Editing a nanobody against an Oceanospirillaceae dehydrogenase

The site on this Oceanospirillaceae dehydrogenase posed a mixed chemical problem. Its mostly helical surface combined basic, nonpolar and acidic side chains, so a binder had to cover greasy patches without leaving buried charges unpaired. All structures and binding effects described here were computed, and none was measured in an experiment.

Target sequence, possibly one domain of the enzyme: MSERLNDLTQRLHQVGERLRKAQPQSAGVISDEILHQLDQVIDQLREHSGAGYQEGHDWVVQIFTHLPQLNPVIDRDILWYFGGDCLHFLTDDEIALFQQLDEKEAEAESNGEDFDRTAEKARLSAAD

Starting nanobody: QVQLVESGGGLVQSGDSLRLSCTASGRTFSIVAAGWYRQAPGKRRELVADILSDVVINYADSVKGRFTISRDNTKDTVYLQMNSLKPEDTAVYYCNARFSENYRDYWGKGTQVTVSS

Predicted structure:
């Protein structure tokens, strides 16, 4: 659980950094308000606030609904971690990949084994 | 199967310009994100520039102001305009792209850029 929360929070932080770098040349598409909302989500997640998960979910849905040109900046893992309405933006193949990945992670944990989610995701995505 | 083919590399003098092209073949889906990476001998592959959308473009600090990434989705082609080249830019340059079909990363085989002093 805490490893998934840390991964989610780290990915959201990277999203924020990329958006800030791009903001001056975005012609107003990347607003201060969107960045501020994301910062609040990250702070709430780091504080283990119950609101952070719901507000993060809603922030992502807002992007996909109203600012679709920003969609590629949102890691697909973020959609999976938030779930709910975010799952509508994933393909069936992506959902199957993430389900398989979560199943493998759970198996490793029950066996007391380390699990490298990034490496396994890359392996499964190669489809070879 | 999607394949990325880079072109435009070569041997140039310090201060020269080159334009790299990366074209996708065998695909029917839109480019979601694309980038250029480089790897010098004995070094890790590093990001040079990427374009995640028309409004989200990032550059490595070492190339900012000199290099420009762009794309033409009607031609499924990604470009890297490299100006004011330095010997430190010498590397194999790789194209990376992600497509809307499966959001997988595809890599080209690379093109050599050599900048002599």
């Amino acid at each position: 659980m805490s490893e998934r929360l840390n991964d989610l929070t780290q990915r959201l932080h990277q999203v924020g950094e990329r958006l800030r770098k791009a903001q001056p040349q975005s012609a107003g598409v990347i607003s201060d308000e969107i960045l501020h909302q994301l910062d609040q989500v990250i702070d709430q997640l780091r504080e283990h606030s119950g609101a952070g998960y719901q507000e993060g979910h809603d922030w992502v849905v807002q992007i996909f609904t109203h600012l679709p040109q920003l969609n590629p900046v949102i890691d697909r893992d973020i959609l999976w971690y938030f779930g709910g309405d975010c799952l509508h933006f994933l393909t069936d193949d992506e959902i199957a990949l993430f389900q398989q990945l979560d199943e493998k992670e759970a198996e490793a944990e029950s066996n007391g084994e380390d699990f490298d989610r990034t490496a396994e995701k890359a392996r499964l995505s190669a489809a070879d | 199967q999607v394949q990325l083919v880079e072109s435009g590399g070569g041997l140039v003098q310090s201060g020269d310009s080159l334009r790299l092209s990366c074209t996708a073949s065998g695909r029917t889906f839109s480019i979601v994100a694309a980038g250029w990476y480089r790897q010098a001998p004995g070094k890790r592959r590093e990001l040079v520039a990427d374009i995640l959308s028309d409004v989200v473009i990032n550059y490595a600090d070492s190339v900012k102001g000199r290099f420009t990434i762009s794309r033409d989705n009607t031609k499924d082609t990604v470009y890297l305009q490299m100006n004011s080249l330095k010997p430190e830019d010498t590397a194999v340059y790789y194209c990376n792209a992600r497509f809307s079909e499966n959001y997988r990363d595809y890599w080209g085989k690379g093109t050599q850029v050599t900048v002599s002093s």

Residues are numbered sequentially along each chain, not by an antibody convention. The edits fell in two of the nanobody's binding loops, CDR2 and CDR3.

Round 1. The edit was serine 53 to alanine in CDR2, where the serine hydrogen-bonded to the backbone of target Gln69. Computed binding went down sharply, and the starting design stayed the running best. The variant could not be placed reliably on the target. Alanine lacks the hydroxyl, which may have supported either that bond or the loop's shape.

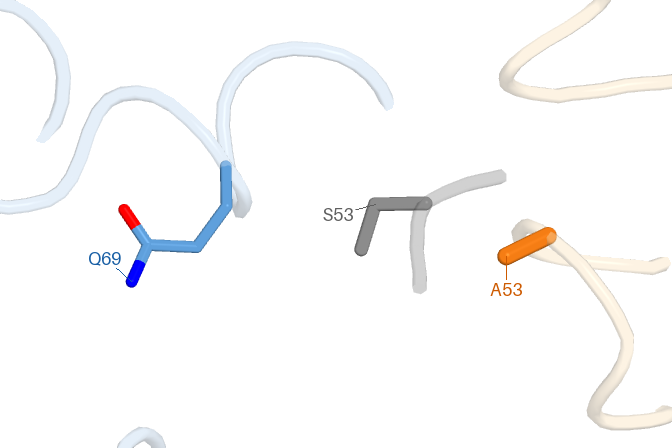
Serine 53 to alanine beside target Gln69, with the old side chain in gray, the new one in orange and the target in blue. In every panel, a dashed line is a polar contact in that particular model; some don't hold up in repeat predictions, and the text doesn't count them.

Round 2. Aspartate 50 to tyrosine replaced the CDR2 residue that formed a salt bridge with target Arg18. The edit was predicted to be severely damaging and was dropped. No dependable binding arrangement emerged, plausibly because a bulky neutral ring could not replace the charge pair.

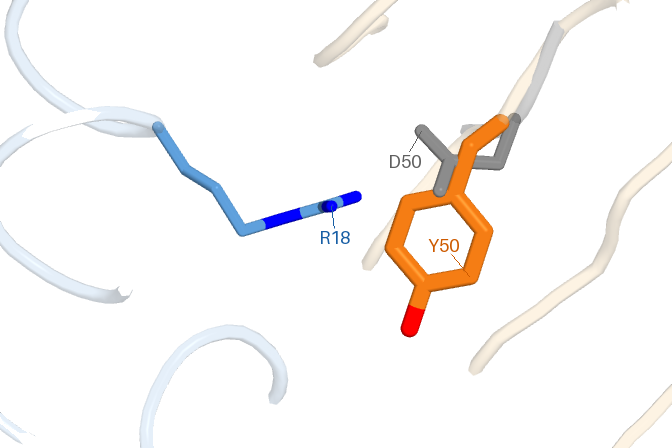
Aspartate 50 to tyrosine near target Arg18, with the variant laid onto the earlier design's pose.

Round 3. Leucine 52 to valine shortened a CDR2 side chain that rested against target Arg18 and Val73. This was predicted to diminish binding greatly, so leucine stayed. The complex became uncertain. Valine, shorter and branched nearer the backbone, may have been unable to fill the same space.

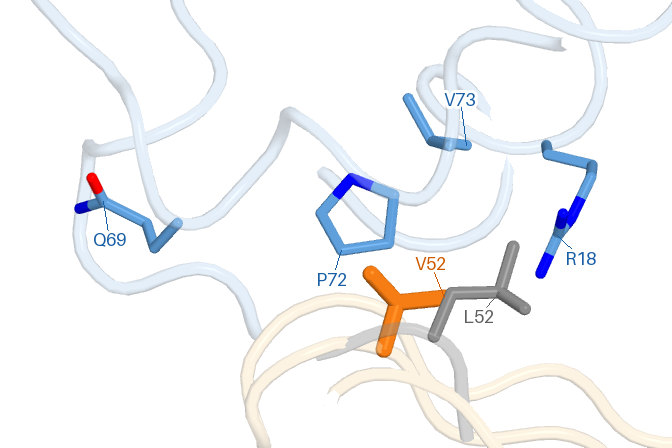
Leucine 52 to valine among target Arg18, Gln69, Pro72 and Val73.

Round 4. Aspartate 50 to arginine reversed the charge facing target Arg18. The edit was predicted to be tolerated, with binding about unchanged, and was not adopted. The nanobody sat differently, however, with its Arg50 hydrogen-bonded to the backbone of target Phe82. Repulsion from Arg18 may have favored the move, so the result did not show that arginine suited the original site.

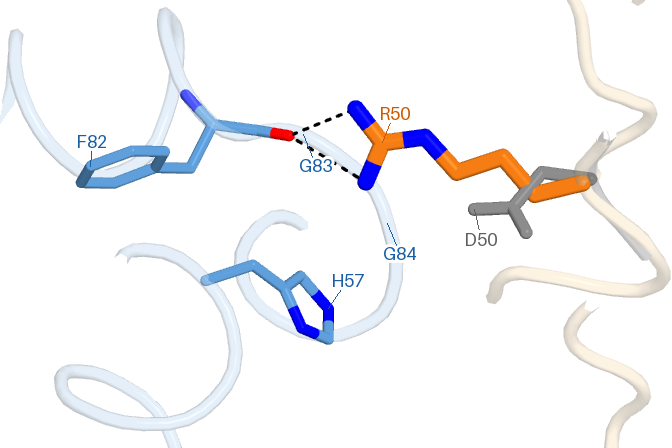
Aspartate 50 to arginine near target His57, Phe82, Gly83 and Gly84, with the old binder laid onto the new pose.

Round 5. In CDR3, arginine 104 to phenylalanine replaced a residue that hydrogen-bonded to the backbone of target Ser125 and Ala126. Computed binding went up, and the variant became the running best. The ring lay against target Leu97 and Ser125, suggesting that nonpolar packing was worth more here than the hydrogen bonds. Binder Asn102 also gained contact with target Asp93, while binder Glu101 came near that same negative charge.

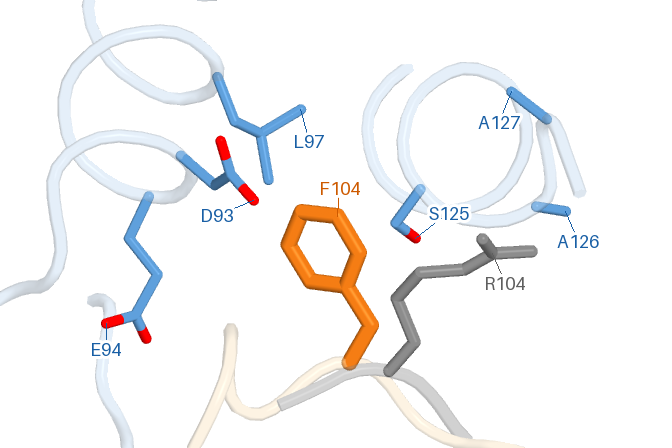
Arginine 104 to phenylalanine with target Asp93, Glu94, Leu97, Ser125 and Ala126.

Round 6. Asparagine 102 to serine trimmed the CDR3 residue now touching target Asp93. The edit was predicted to diminish binding and was set aside. Serine made no lasting contact, binder Tyr103 lost its packing against target Thr91 and Glu94, and binder Glu101 no longer lay near Asp93. The asparagine may therefore have helped position the loop.

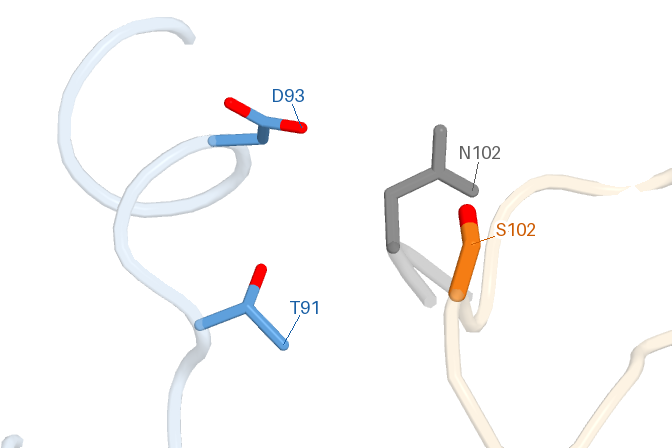
Asparagine 102 to serine near target Thr91 and Asp93.

Round 7. Three edits came together: valine 55 to phenylalanine and asparagine 58 to aspartate in CDR2, and tyrosine 103 to tryptophan in CDR3. On the target, the valine had touched Ser26 and Val29, the asparagine had grazed Arg18, Lys21 and Ala22, and the tyrosine had lain against Arg76, Thr91 and Glu94. The set was predicted to boost binding greatly and entered the running best. Phe55 spread across target Gln25, Ser26, Val29, Ile30, Gln69 and Leu70. Asp58 formed a salt bridge with target Lys21, and Trp103 covered target Asn71, Pro72, Arg76 and Glu94. Binder Phe104 also reached Glu94, while binder Ser53 lost its hydrogen bond. Broader aromatic packing and the new charge pair were likely contributors, but no edit could be credited alone.

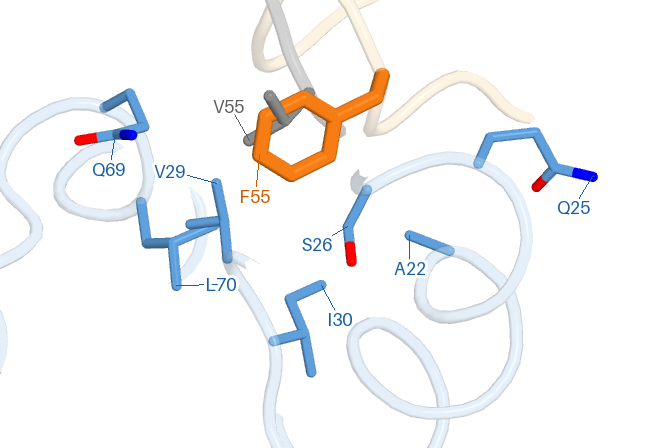
Valine 55 to phenylalanine among target Gln25, Ser26, Val29, Ile30, Gln69 and Leu70.

Round 8. Aspartate 50 to threonine, leucine 52 to arginine and phenylalanine 55 to leucine were combined in CDR2. The aspartate had paired with target Arg18, the leucine had touched Arg18, Pro72 and Val73, and the ring had covered the patch around target Val29. Computed binding went down steeply, and none of the edits was kept. With no trustworthy complex to inspect, the lost charge pair, a positive charge beside Arg18 and reduced packing all remained possible causes.

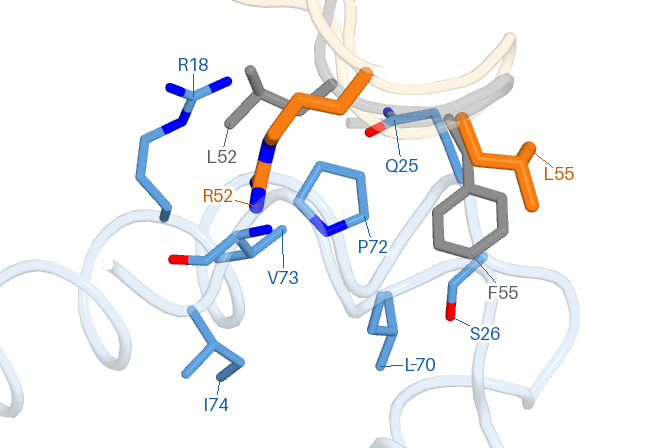
Phenylalanine 55 to leucine and leucine 52 to arginine, laid onto the earlier design's pose, near target Arg18, Gln25, Ser26, Leu70, Pro72 and Val73.

Round 9. Asparagine 102 to glutamine lengthened a side chain that by then only brushed target Asp128. The edit was predicted to be damaging, so asparagine remained. Glutamine found no stable partner, and so small a change in contacts did not explain the result.

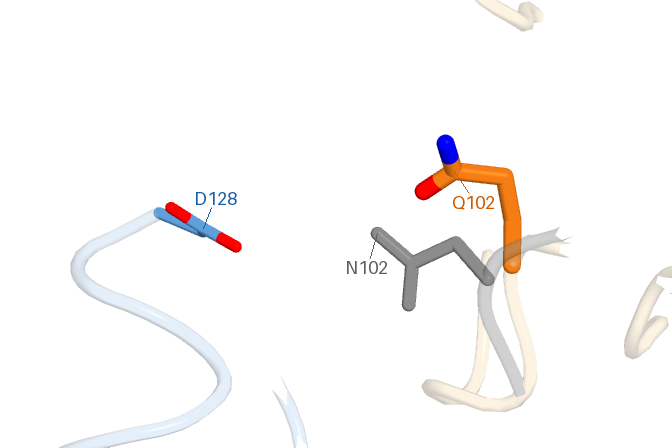
Asparagine 102 to glutamine near target Asp128.

Round 10. Valine 56 to tyrosine and isoleucine 57 to tyrosine in CDR2 accompanied arginine 98 to glutamate in CDR3. The valine had sat against target Ala22 and Val73, while the isoleucine and arginine had skimmed target Arg18 and Pro72, respectively. Together the edits were predicted to be highly damaging and were discarded. The nanobody's placement was unresolved. Crowding by two rings or the charge reversal could have been responsible.

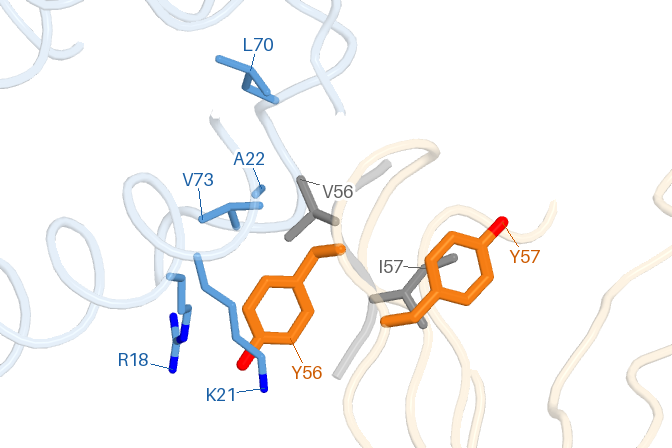
Valine 56 to tyrosine and isoleucine 57 to tyrosine near target Arg18, Lys21, Ala22, Leu70 and Val73.

Round 11. This round joined valine 56 to methionine, isoleucine 57 to leucine and phenylalanine 104 to histidine. The first two began with the contacts just described, and the phenylalanine had touched target Asp93, Glu94, Leu97, Ser125 and Asp128. Computed binding went down, leaving the running best unchanged. Met56 met target Ala22, Leu70 and Val73, and its backbone hydrogen-bonded to Arg18, which binder Leu57 only grazed. His104 held no steady contact, a loss that may have outweighed any gain in CDR2.

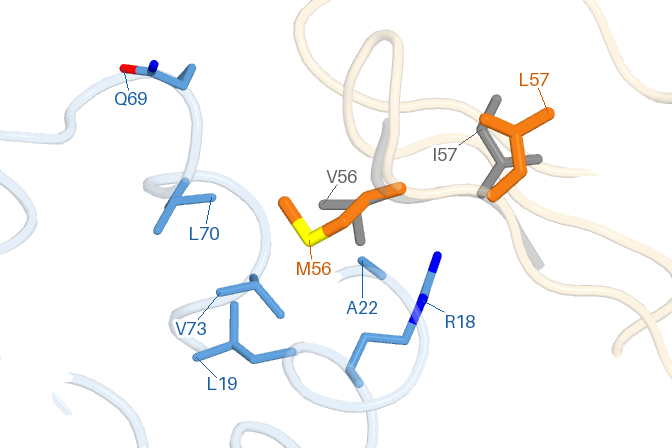
Valine 56 to methionine and isoleucine 57 to leucine near target Arg18, Ala22, Leu70 and Val73.

Round 12. Phenylalanine 104 to tyrosine added a hydroxyl to the ring lying against target Leu97, Ser125 and the nearby acids. It was predicted to diminish binding and was not retained. Tyrosine kept Leu97 and Ser125 and hydrogen-bonded to the backbone of target Asp93, but no longer packed against the acidic residues. The new bond probably did not repay the lost packing and the cost of stripping water from the hydroxyl.

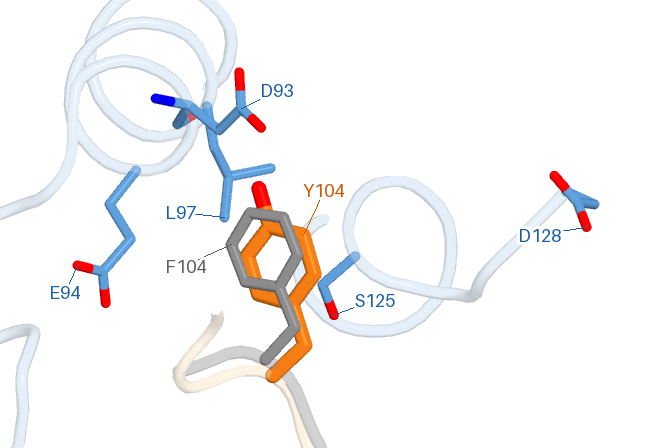
Phenylalanine 104 to tyrosine among target Asp93, Glu94, Leu97, Ser125 and Asp128.

Round 13. CDR3 received arginine 98 to alanine, glutamate 101 to aspartate and phenylalanine 104 to lysine. The arginine had lightly touched target Pro72 and the glutamate target Thr91, while the ring had occupied the Leu97 patch. The combination was predicted to be damaging and was dropped. Asp101 still grazed Thr91, but neither Ala98 nor Lys104 engaged the target consistently. Losing the ring was a likely cause, though it was not isolated here.

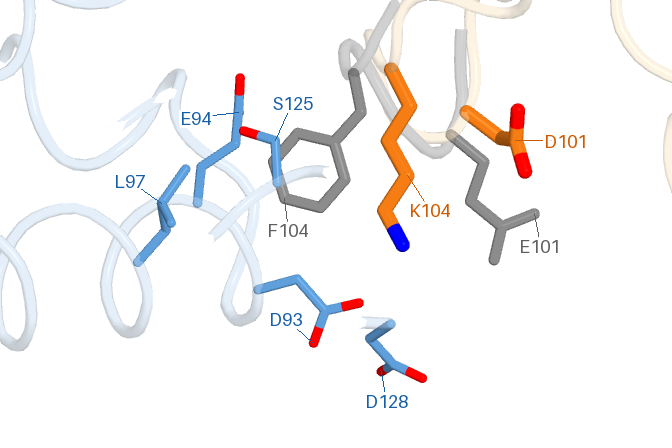
Phenylalanine 104 to lysine and glutamate 101 to aspartate with target Asp93, Glu94, Leu97, Ser125 and Asp128.

Round 14. Leucine 52 to phenylalanine enlarged the side chain against target Arg18, Pro72 and Val73. Computed binding went down by a wide margin, and leucine was kept. The ring touched the same residues, but binder Asp50 lost its salt bridge to Arg18 and binder Phe55 lost contact with target Gln69. The extra bulk seemed to disturb its neighbors.

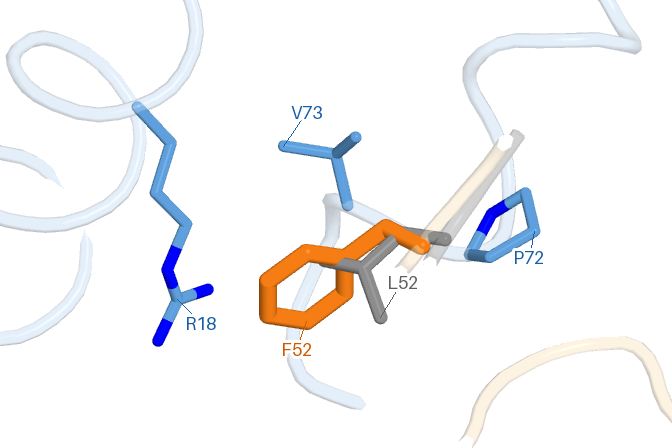
Leucine 52 to phenylalanine against target Arg18, Pro72 and Val73.

Round 15. Serine 53 to histidine placed a ring where the serine now scarcely reached target Gln69. The edit was predicted to diminish binding severely and was rejected. No convincing complex resulted. Because the serine's hydrogen bond was already gone, contacts did not explain the loss, and a role in loop shape would fit both this and the alanine result.

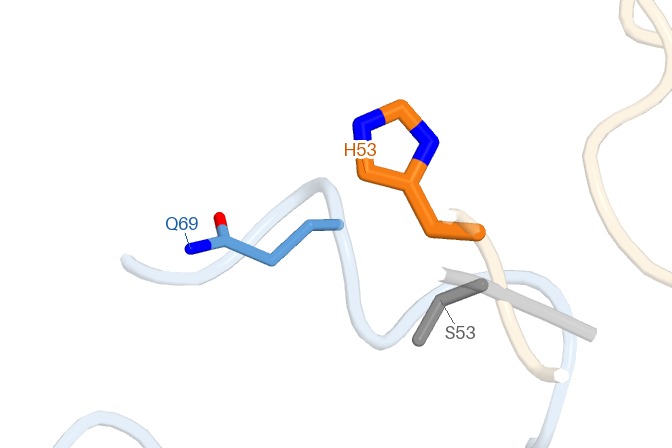
Serine 53 to histidine beside target Gln69.

Round 16. Glutamate 101 to histidine removed a CDR3 charge in marginal contact with target Thr91. The edit was predicted to be advantageous and joined the running best. Histidine touched Thr91 just as lightly, so contacts offered no explanation. Weaker repulsion from the acidic surface around target Asp93 was one possibility.

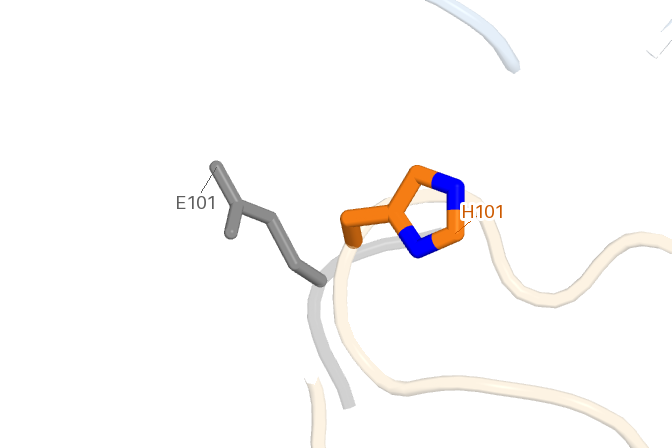
Glutamate 101 to histidine, with no target residue close enough to be drawn.

The overall best design came from round 16 and carried five edits: valine 55 to phenylalanine, asparagine 58 to aspartate, glutamate 101 to histidine, tyrosine 103 to tryptophan and arginine 104 to phenylalanine. Its computed binding was far above that of the start, and its interface was predicted with confidence.

Final nanobody: QVQLVESGGGLVQSGDSLRLSCTASGRTFSIVAAGWYRQAPGKRRELVADILSDFVIDYADSVKGRFTISRDNTKDTVYLQMNSLKPEDTAVYYCNARFSHNWFDYWGKGTQVTVSS

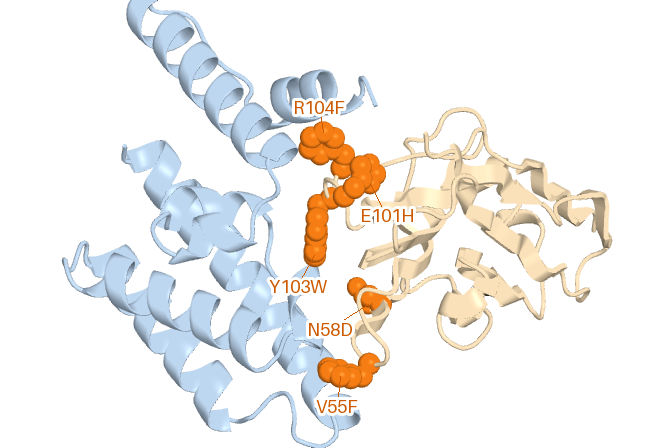
The whole final complex, with the target in pale blue, the binder in pale orange and side chains that differ from the start as orange spheres.

In CDR2, the predictions favored acids facing the target's basic residues: Asp50 against Arg18 and Asp58 against Lys21. They favored leucine at binder position 52, where both a smaller and a larger side chain fared much worse, and serine at 53. Binder Val56 packed against target Arg18, Ala22 and Val73, and binder Phe55 covered the patch around target Val29. In CDR3, they favored histidine over glutamate at 101, asparagine at 102, tryptophan at 103 against target Pro72 and Arg76, and a nonpolar phenyl ring at 104 against target Leu97. Support for Phe55, Asp58 and Trp103 applied only to the three together. The predictions argued against breaking the salt bridge to Arg18 in this binding orientation, resizing binder residues 52, 53 or 102, and placing polar or charged side chains at 104.